Q: An aspartate in a target loop is held by a tyrosine and two arginines of the starting nanobody. What are the two proteins?

A: The target is the HTH-type transcriptional regulator ImmR from Peptoniphilus, possibly just one domain of it. The structures and every change in binding are computed, with no confirmation by measurement.

Q: For reference, the target is: MLSFGARLKNLRISSDMTQLDLSKKLNVSRATVGRYETEERFPDKETLIKLADIFNVSLDFLLGREYKNINISSITLNDSLDPYSVSTFIHEILLENLKKLNIETNIINDSSFLNNVITYGLQAGLKIYLLEKNQNM

The starting nanobody is: QVQLQESGGGLVQAGGSLRLSCAASGISLSNNIVAWYRQTPGKQRERIAIIFLDEDTDYVDSVKGRFTISRDDAKNTMYLQMNSLIPEDTAVYYCNLRKLIGDSALVFWGRGTQVTVSS

Co-folded model of the target and the binder:
Amino acid sequence: MLSFGARLKNLRISSDMTQLDLSKKLNVSRATVGRYETEERFPDKETLIKLADIFNVSLDFLLGREYKNINISSITLNDSLDPYSVSTFIHEILLENLKKLNIETNIINDSSFLNNVITYGLQAGLKIYLLEKNQNM
Amino acid sequence: QVQLQESGGGLVQAGGSLRLSCAASGISLSNNIVAWYRQTPGKQRERIAIIFLDEDTDYVDSVKGRFTISRDDAKNTMYLQMNSLIPEDTAVYYCNLRKLIGDSALVFWGRGTQVTVSS
């Protein structure tokens, strides 16, 4: 799981912003943005709200709670994963993420979209997961 | 398939004006980050103008007051109005679109359009 500072840095770089650009939007020093990203300082409530607005993300996403919005444990609690329950859960995750990313949900009817997004997304997710497990060894 | 296509480049005399256009297909400009870059031979591509997600704009110092970035969401087209051109503005100009997905971005580039400013 990415730290708050790493997630903030990723959002800033992905938005093509320098630390100076972001500091002007937040009305703080560039050094303060640097401290947010290294986690030497944590933003106050007002600044967190500004960050969410600047990047057009939910506070939950910004703070990393989105992984808890999906109740995976309730689906797998009974030691048995039937394909329908897994398929329904994946479908709900997909729709929720399309909404968060402001992508129209009718795109799921395009088989080219589903094949490309599901295949590459699973590969990327598995690669990230395995790298994190290997680094903890 | 996503495409960004620049137009409006060409040869112009110093002190003149040009308007670059970038038409997008396969993706909407609205609710995305749009920018103009330029590149001269032997140098890295430089961002010169941007519209951020919150609609705020910014410019590199060398073009402030002379260049204006804008977009028309109804036409799905972004623009760069270039006034008071100088020979140092000679470059290949690229439009750029960034769509945030999570904390990452999909980044799209146009093919570039040459602007040449003669003295």

Numbering runs sequentially along each chain, with no antibody scheme. What does p.Asp54Asn do in the nanobody's CDR2?

A: Predicted binding is about the same. The pose shifts, trading a salt bridge with target Lys25 for packing against target Ile54, while binder Leu53 reaches target Asn56. These changes may offset each other, and the starting design remains the current lead.

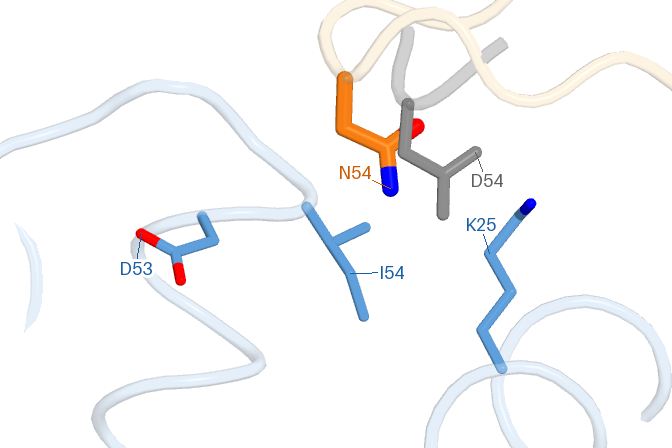
The p.Asp54Asn mutation near target Lys25, Asp53 and Ile54, with the old side chain gray, the new one orange and target residues blue. Only one of the repeated predictions is pictured each time, with dashes for its possible hydrogen bonds; the description keeps to bonds found in a majority of the models.

Q: What about p.Gly102Asp in CDR3?

A: It ranks far worse and is dropped. Glycine only grazes target Leu11 and Phe61, and the mutant has no reliable docking. A charge may be unwelcome beside these hydrophobic residues, or the loop may need glycine's flexibility.

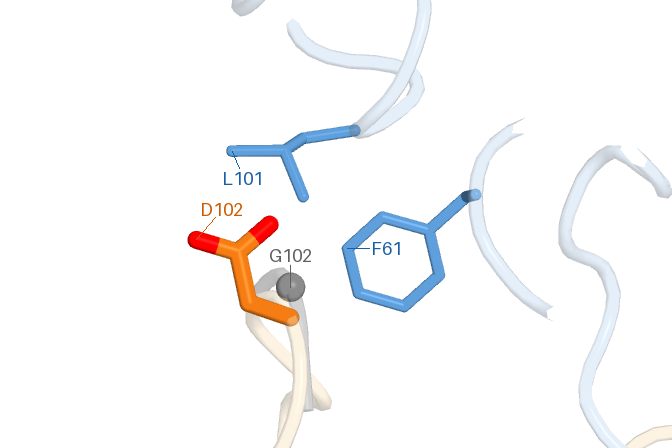
The p.Gly102Asp mutation overlaid on the earlier pose, near target Phe61 and Leu101.

Q: And p.Phe52Trp in CDR2?

A: It is predicted to weaken binding greatly. Phenylalanine rests against target Met17 and Lys25, whereas tryptophan yields no trustworthy pose. The larger ring may not fit in this version of the nanobody, so phenylalanine stays.

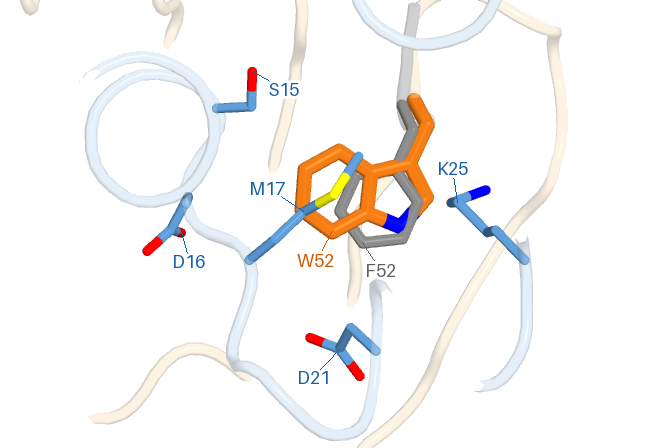
The p.Phe52Trp mutation overlaid on the earlier pose, beside target Met17, Asp21 and Lys25.

Q: How does p.Asp103Leu in CDR3 fare?

A: It ranks better and becomes the current lead. Aspartate hydrogen-bonds to target Asn10 and lies against Leu11 and Phe61. In a shifted pose, leucine gives up that bond but touches all three, adds target Arg7 and keeps the backbone hydrogen bond to target Ser14. This partly hydrophobic patch probably suits an aliphatic side chain better than a carboxylate, which is costly to strip of water.

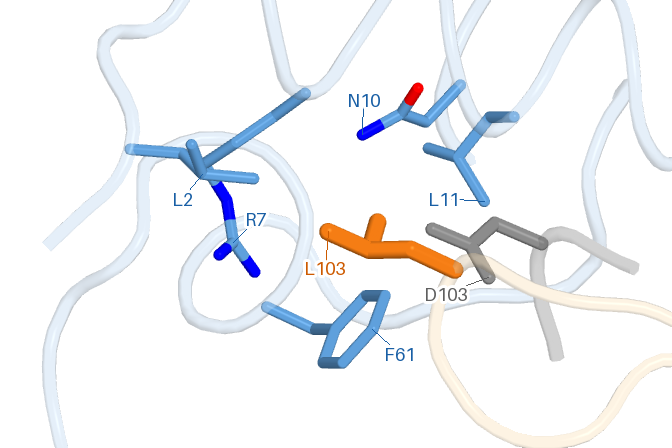
The p.Asp103Leu mutation among target Arg7, Asn10, Leu11 and Phe61.

Q: What follows from p.Leu100Met in the same loop?

A: It is predicted to strengthen binding and is carried forward. Leucine touches target Ser14, while the longer, more flexible methionine also reaches Leu11, which may explain the gain. As the pose shifts, binder Ile50 meets target Asp16 and binder Leu103 leaves target Asn10.

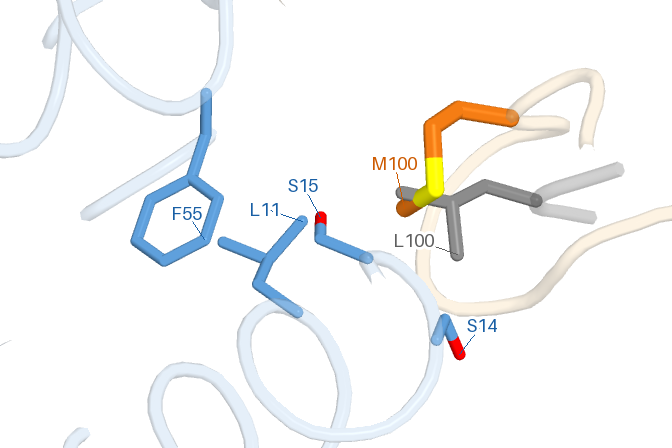
The p.Leu100Met mutation beside target Leu11, Ser14 and Ser15.

Q: And p.Ala105Asn, further along CDR3?

A: This mutant ranks worse, so alanine stays. Both residues sit against target Ser14, and asparagine even adds a hydrogen bond to its backbone. The contacts do not explain the loss, though the shifted pose could reflect crowding.

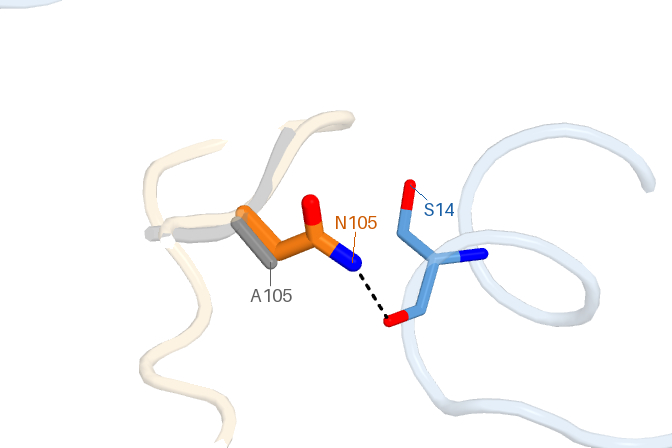
The p.Ala105Asn mutation at target Ser14, with the old binder overlaid on the new pose.

Q: What if p.Phe52Leu, p.Leu103Arg and p.Ser104Ala come together?

A: Predicted binding weakens sharply, and the set is discarded. No dependable pose emerges. Arginine would put a positive charge near target Arg7, Leu11 and Phe61, but the mutant also loses the ring against target Met17 and a serine that skims target Ser14, so blame cannot be assigned.

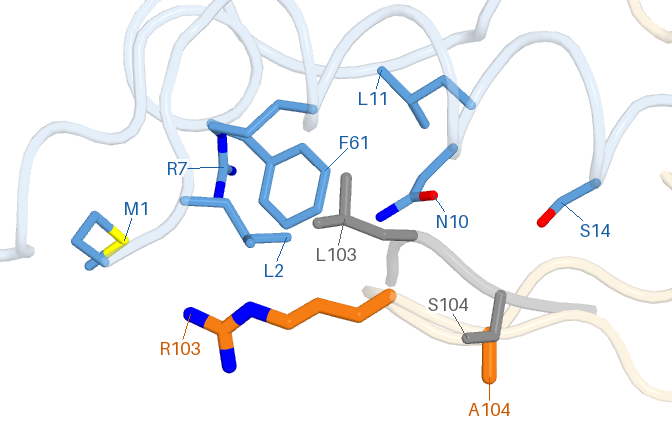
The p.Leu103Arg and p.Ser104Ala mutations overlaid on the earlier pose, near target Arg7, Leu11, Ser14 and Phe61.

Q: What does p.Phe52Lys do?

A: It ranks far below the current lead, which stands. The mutant cannot be placed with confidence. Replacing a ring with a positive charge beside target Met17 and Lys25 plausibly costs packing and adds repulsion.

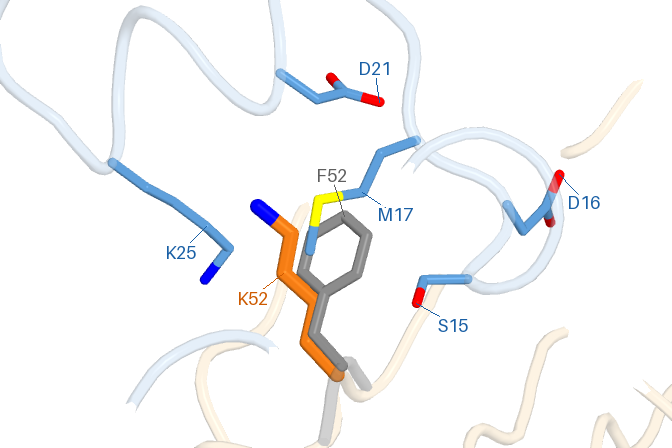
The p.Phe52Lys mutation overlaid on the earlier pose, beside target Met17, Asp21 and Lys25.

Q: How about p.Phe52Leu with p.Asp58Leu and p.Gly102Ser?

A: The combination is predicted to weaken binding and is not kept. Binder Leu52 still contacts target Met17 and Lys25, Leu58 replaces a like-charge encounter with target Asp21 by packing, and Ser102 touches target Phe61. However, the pose moves: although binder Leu53 gains target Asn56, target Asp16 loses its salt bridge with binder Arg47 and its contact with binder Ile50. Those losses may outweigh the gains.

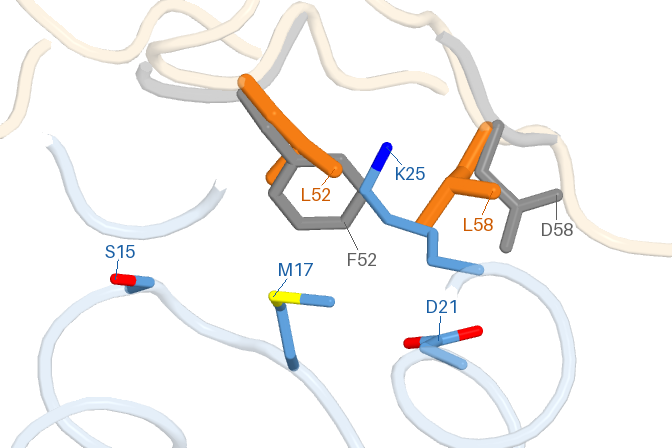
The p.Phe52Leu and p.Asp58Leu mutations near target Met17, Asp21 and Lys25, with the old binder overlaid on the new pose.

Q: And p.Asp58Met, p.Met100Leu and p.Leu103Asp together?

A: The mutant ranks far worse and is set aside. It has no convincing pose. Undoing both earlier gains near target Leu11 probably contributes, while the effect of methionine near target Asp21 cannot be separated out.

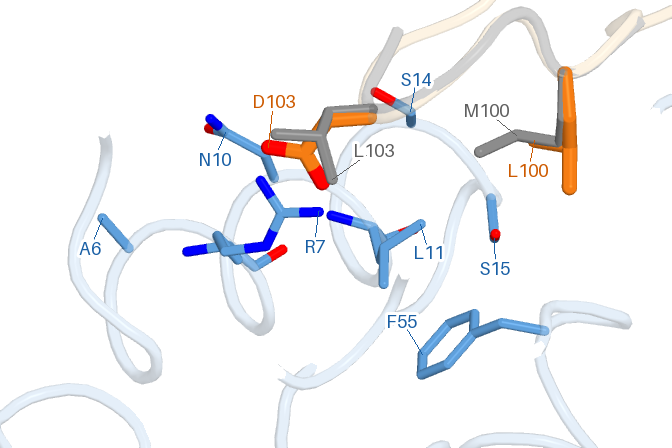
The p.Leu103Asp and p.Met100Leu mutations overlaid on the earlier pose, near target Arg7, Asn10, Leu11 and Ser14.

Q: What happens with p.Phe52Trp, p.Leu53Ile and p.Asp54Asn?

A: Together they are predicted to strengthen binding, giving a new current lead. In a shifted pose, tryptophan keeps target Met17 and Lys25 and spreads onto Ser15, Asp16 and Asp21. Isoleucine keeps target Phe55 and adds Asn56, while asparagine exchanges the Lys25 salt bridge for contact with target Ile54. Binder Asp58 now pairs with that lysine, binder Leu103 regains target Asn10, and binder Ile50 leaves target Asp16.

Tryptophan alone ranks far worse in the starting design, so its surroundings seem to matter. Either the neighboring mutations or the CDR3 changes could let it fit, and no single mutation earns the credit.

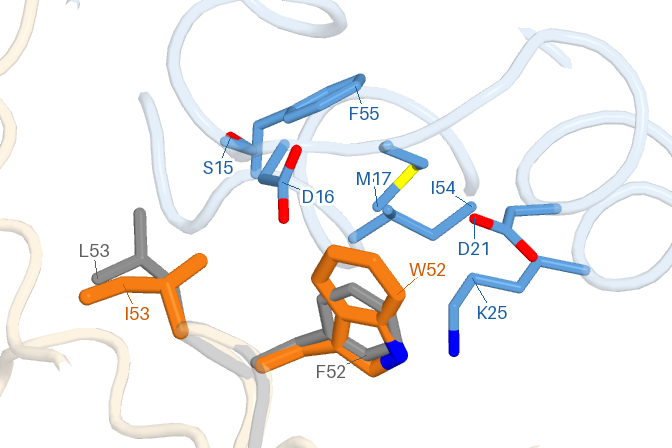
The p.Phe52Trp and p.Leu53Ile mutations near target Met17, Asp21, Lys25 and Phe55, with the old binder overlaid on the new pose.

Q: What about p.Ala105Tyr?

A: Weaker binding is predicted, so alanine is retained. Tyrosine, like alanine, touches only target Ser14. The pose shifts, bringing binder Arg98 against target Ser14 and binder Met100 against target Ser15, but breaking the salt bridge from Arg98 to target Asp16. As with asparagine, extra bulk may displace the loop.

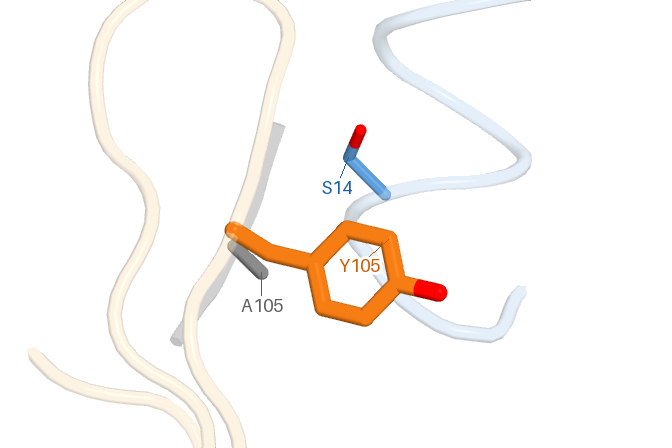
The p.Ala105Tyr mutation at target Ser14, with the old binder overlaid on the new pose.

Q: How do p.Asp56Gly in CDR2 and p.Leu106Thr and p.Phe108Tyr in CDR3 do together?

A: They rank far worse and are not adopted. The docking becomes unreliable. Glycine removes a salt bridge to target Lys25, while the other two positions have no persistent target contact and might instead support the loop's shape.

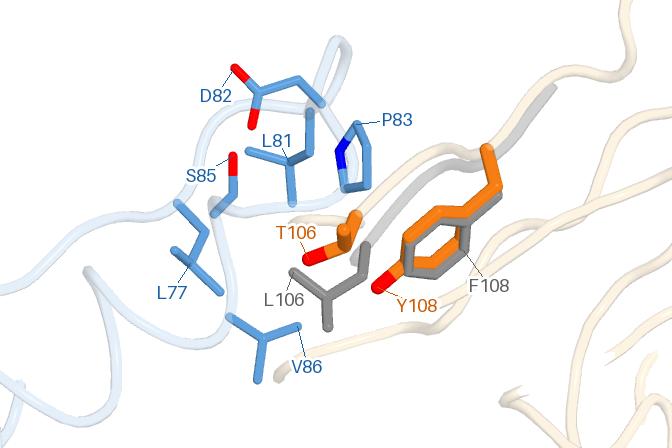
The p.Leu106Thr and p.Phe108Tyr mutations overlaid on the earlier pose, with target Leu77, Leu81, Pro83 and Val86.

Q: And p.Asp56Gly alone?

A: It is predicted to weaken binding, though less than the triple mutant, and aspartate stays. The pose shifts, and glycine makes no lasting contact in place of the salt bridge to target Lys25. That charge pair appears useful, and the two CDR3 mutations probably add a penalty of their own.

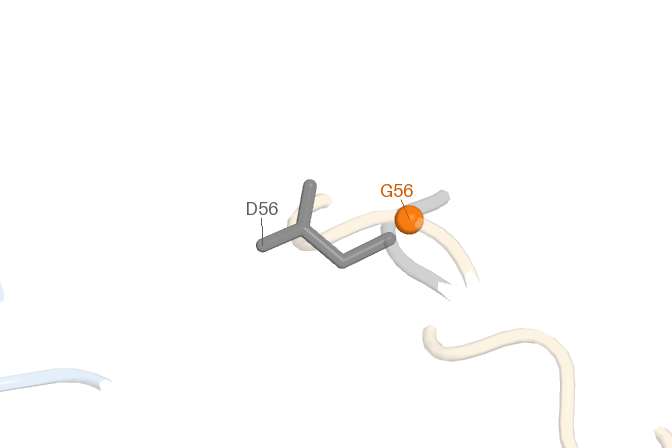
The p.Asp56Gly mutation with the old binder overlaid on the new pose and no target residue near enough to draw.

Q: What does p.Leu103Gln do?

A: It ranks worse, leaving the current lead in place. In a shifted pose, glutamine hydrogen-bonds to target Asn10 and keeps Phe61 and the backbone bond to Ser14, but loses target Arg7 and Leu11. As with aspartate, a polar bond seems a poor substitute for leucine's packing.

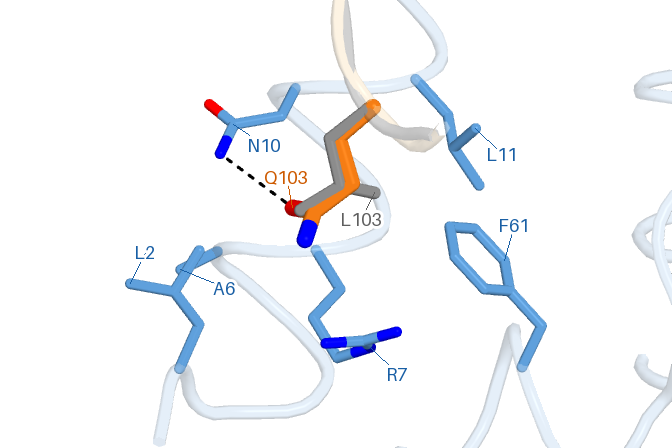
The p.Leu103Gln mutation among target Arg7, Asn10, Leu11 and Phe61.

Q: Which design comes out best overall?

A: The one carrying p.Phe52Trp, p.Leu53Ile, p.Asp54Asn, p.Leu100Met and p.Asp103Leu. It ranks far better than the start, with moderate confidence in its predicted interface.

Its sequence is: QVQLQESGGGLVQAGGSLRLSCAASGISLSNNIVAWYRQTPGKQRERIAIIWINEDTDYVDSVKGRFTISRDDAKNTMYLQMNSLIPEDTAVYYCNLRKMIGLSALVFWGRGTQVTVSS

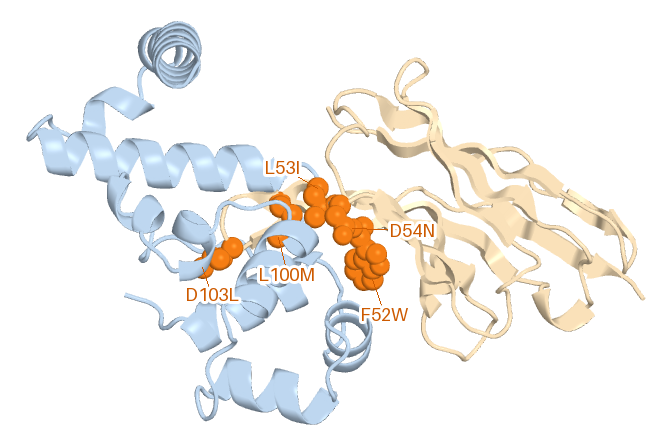
The whole final complex, with the target pale blue, the binder pale orange and side chains that differ from the start as orange spheres.

Q: What does this target want from a binder?

A: The predictions favor keeping binder Tyr37, Arg47 and Arg98 around target Asp16, and an acidic residue at binder position 56 for target Lys25, which binder Asp58 also engages. They favor leucine at binder 103 against target Leu11 and Phe61, with methionine at 100 and a small alanine at 105 beside target Ser14. Over target Met17 they favor an aromatic ring at binder 52, with tryptophan ranking well only alongside the other retained mutations.

They disfavor polar replacements at binder 103, aspartate at 102, lysine at 52, bulk at 105, and pose shifts that cost a salt bridge to target Asp16.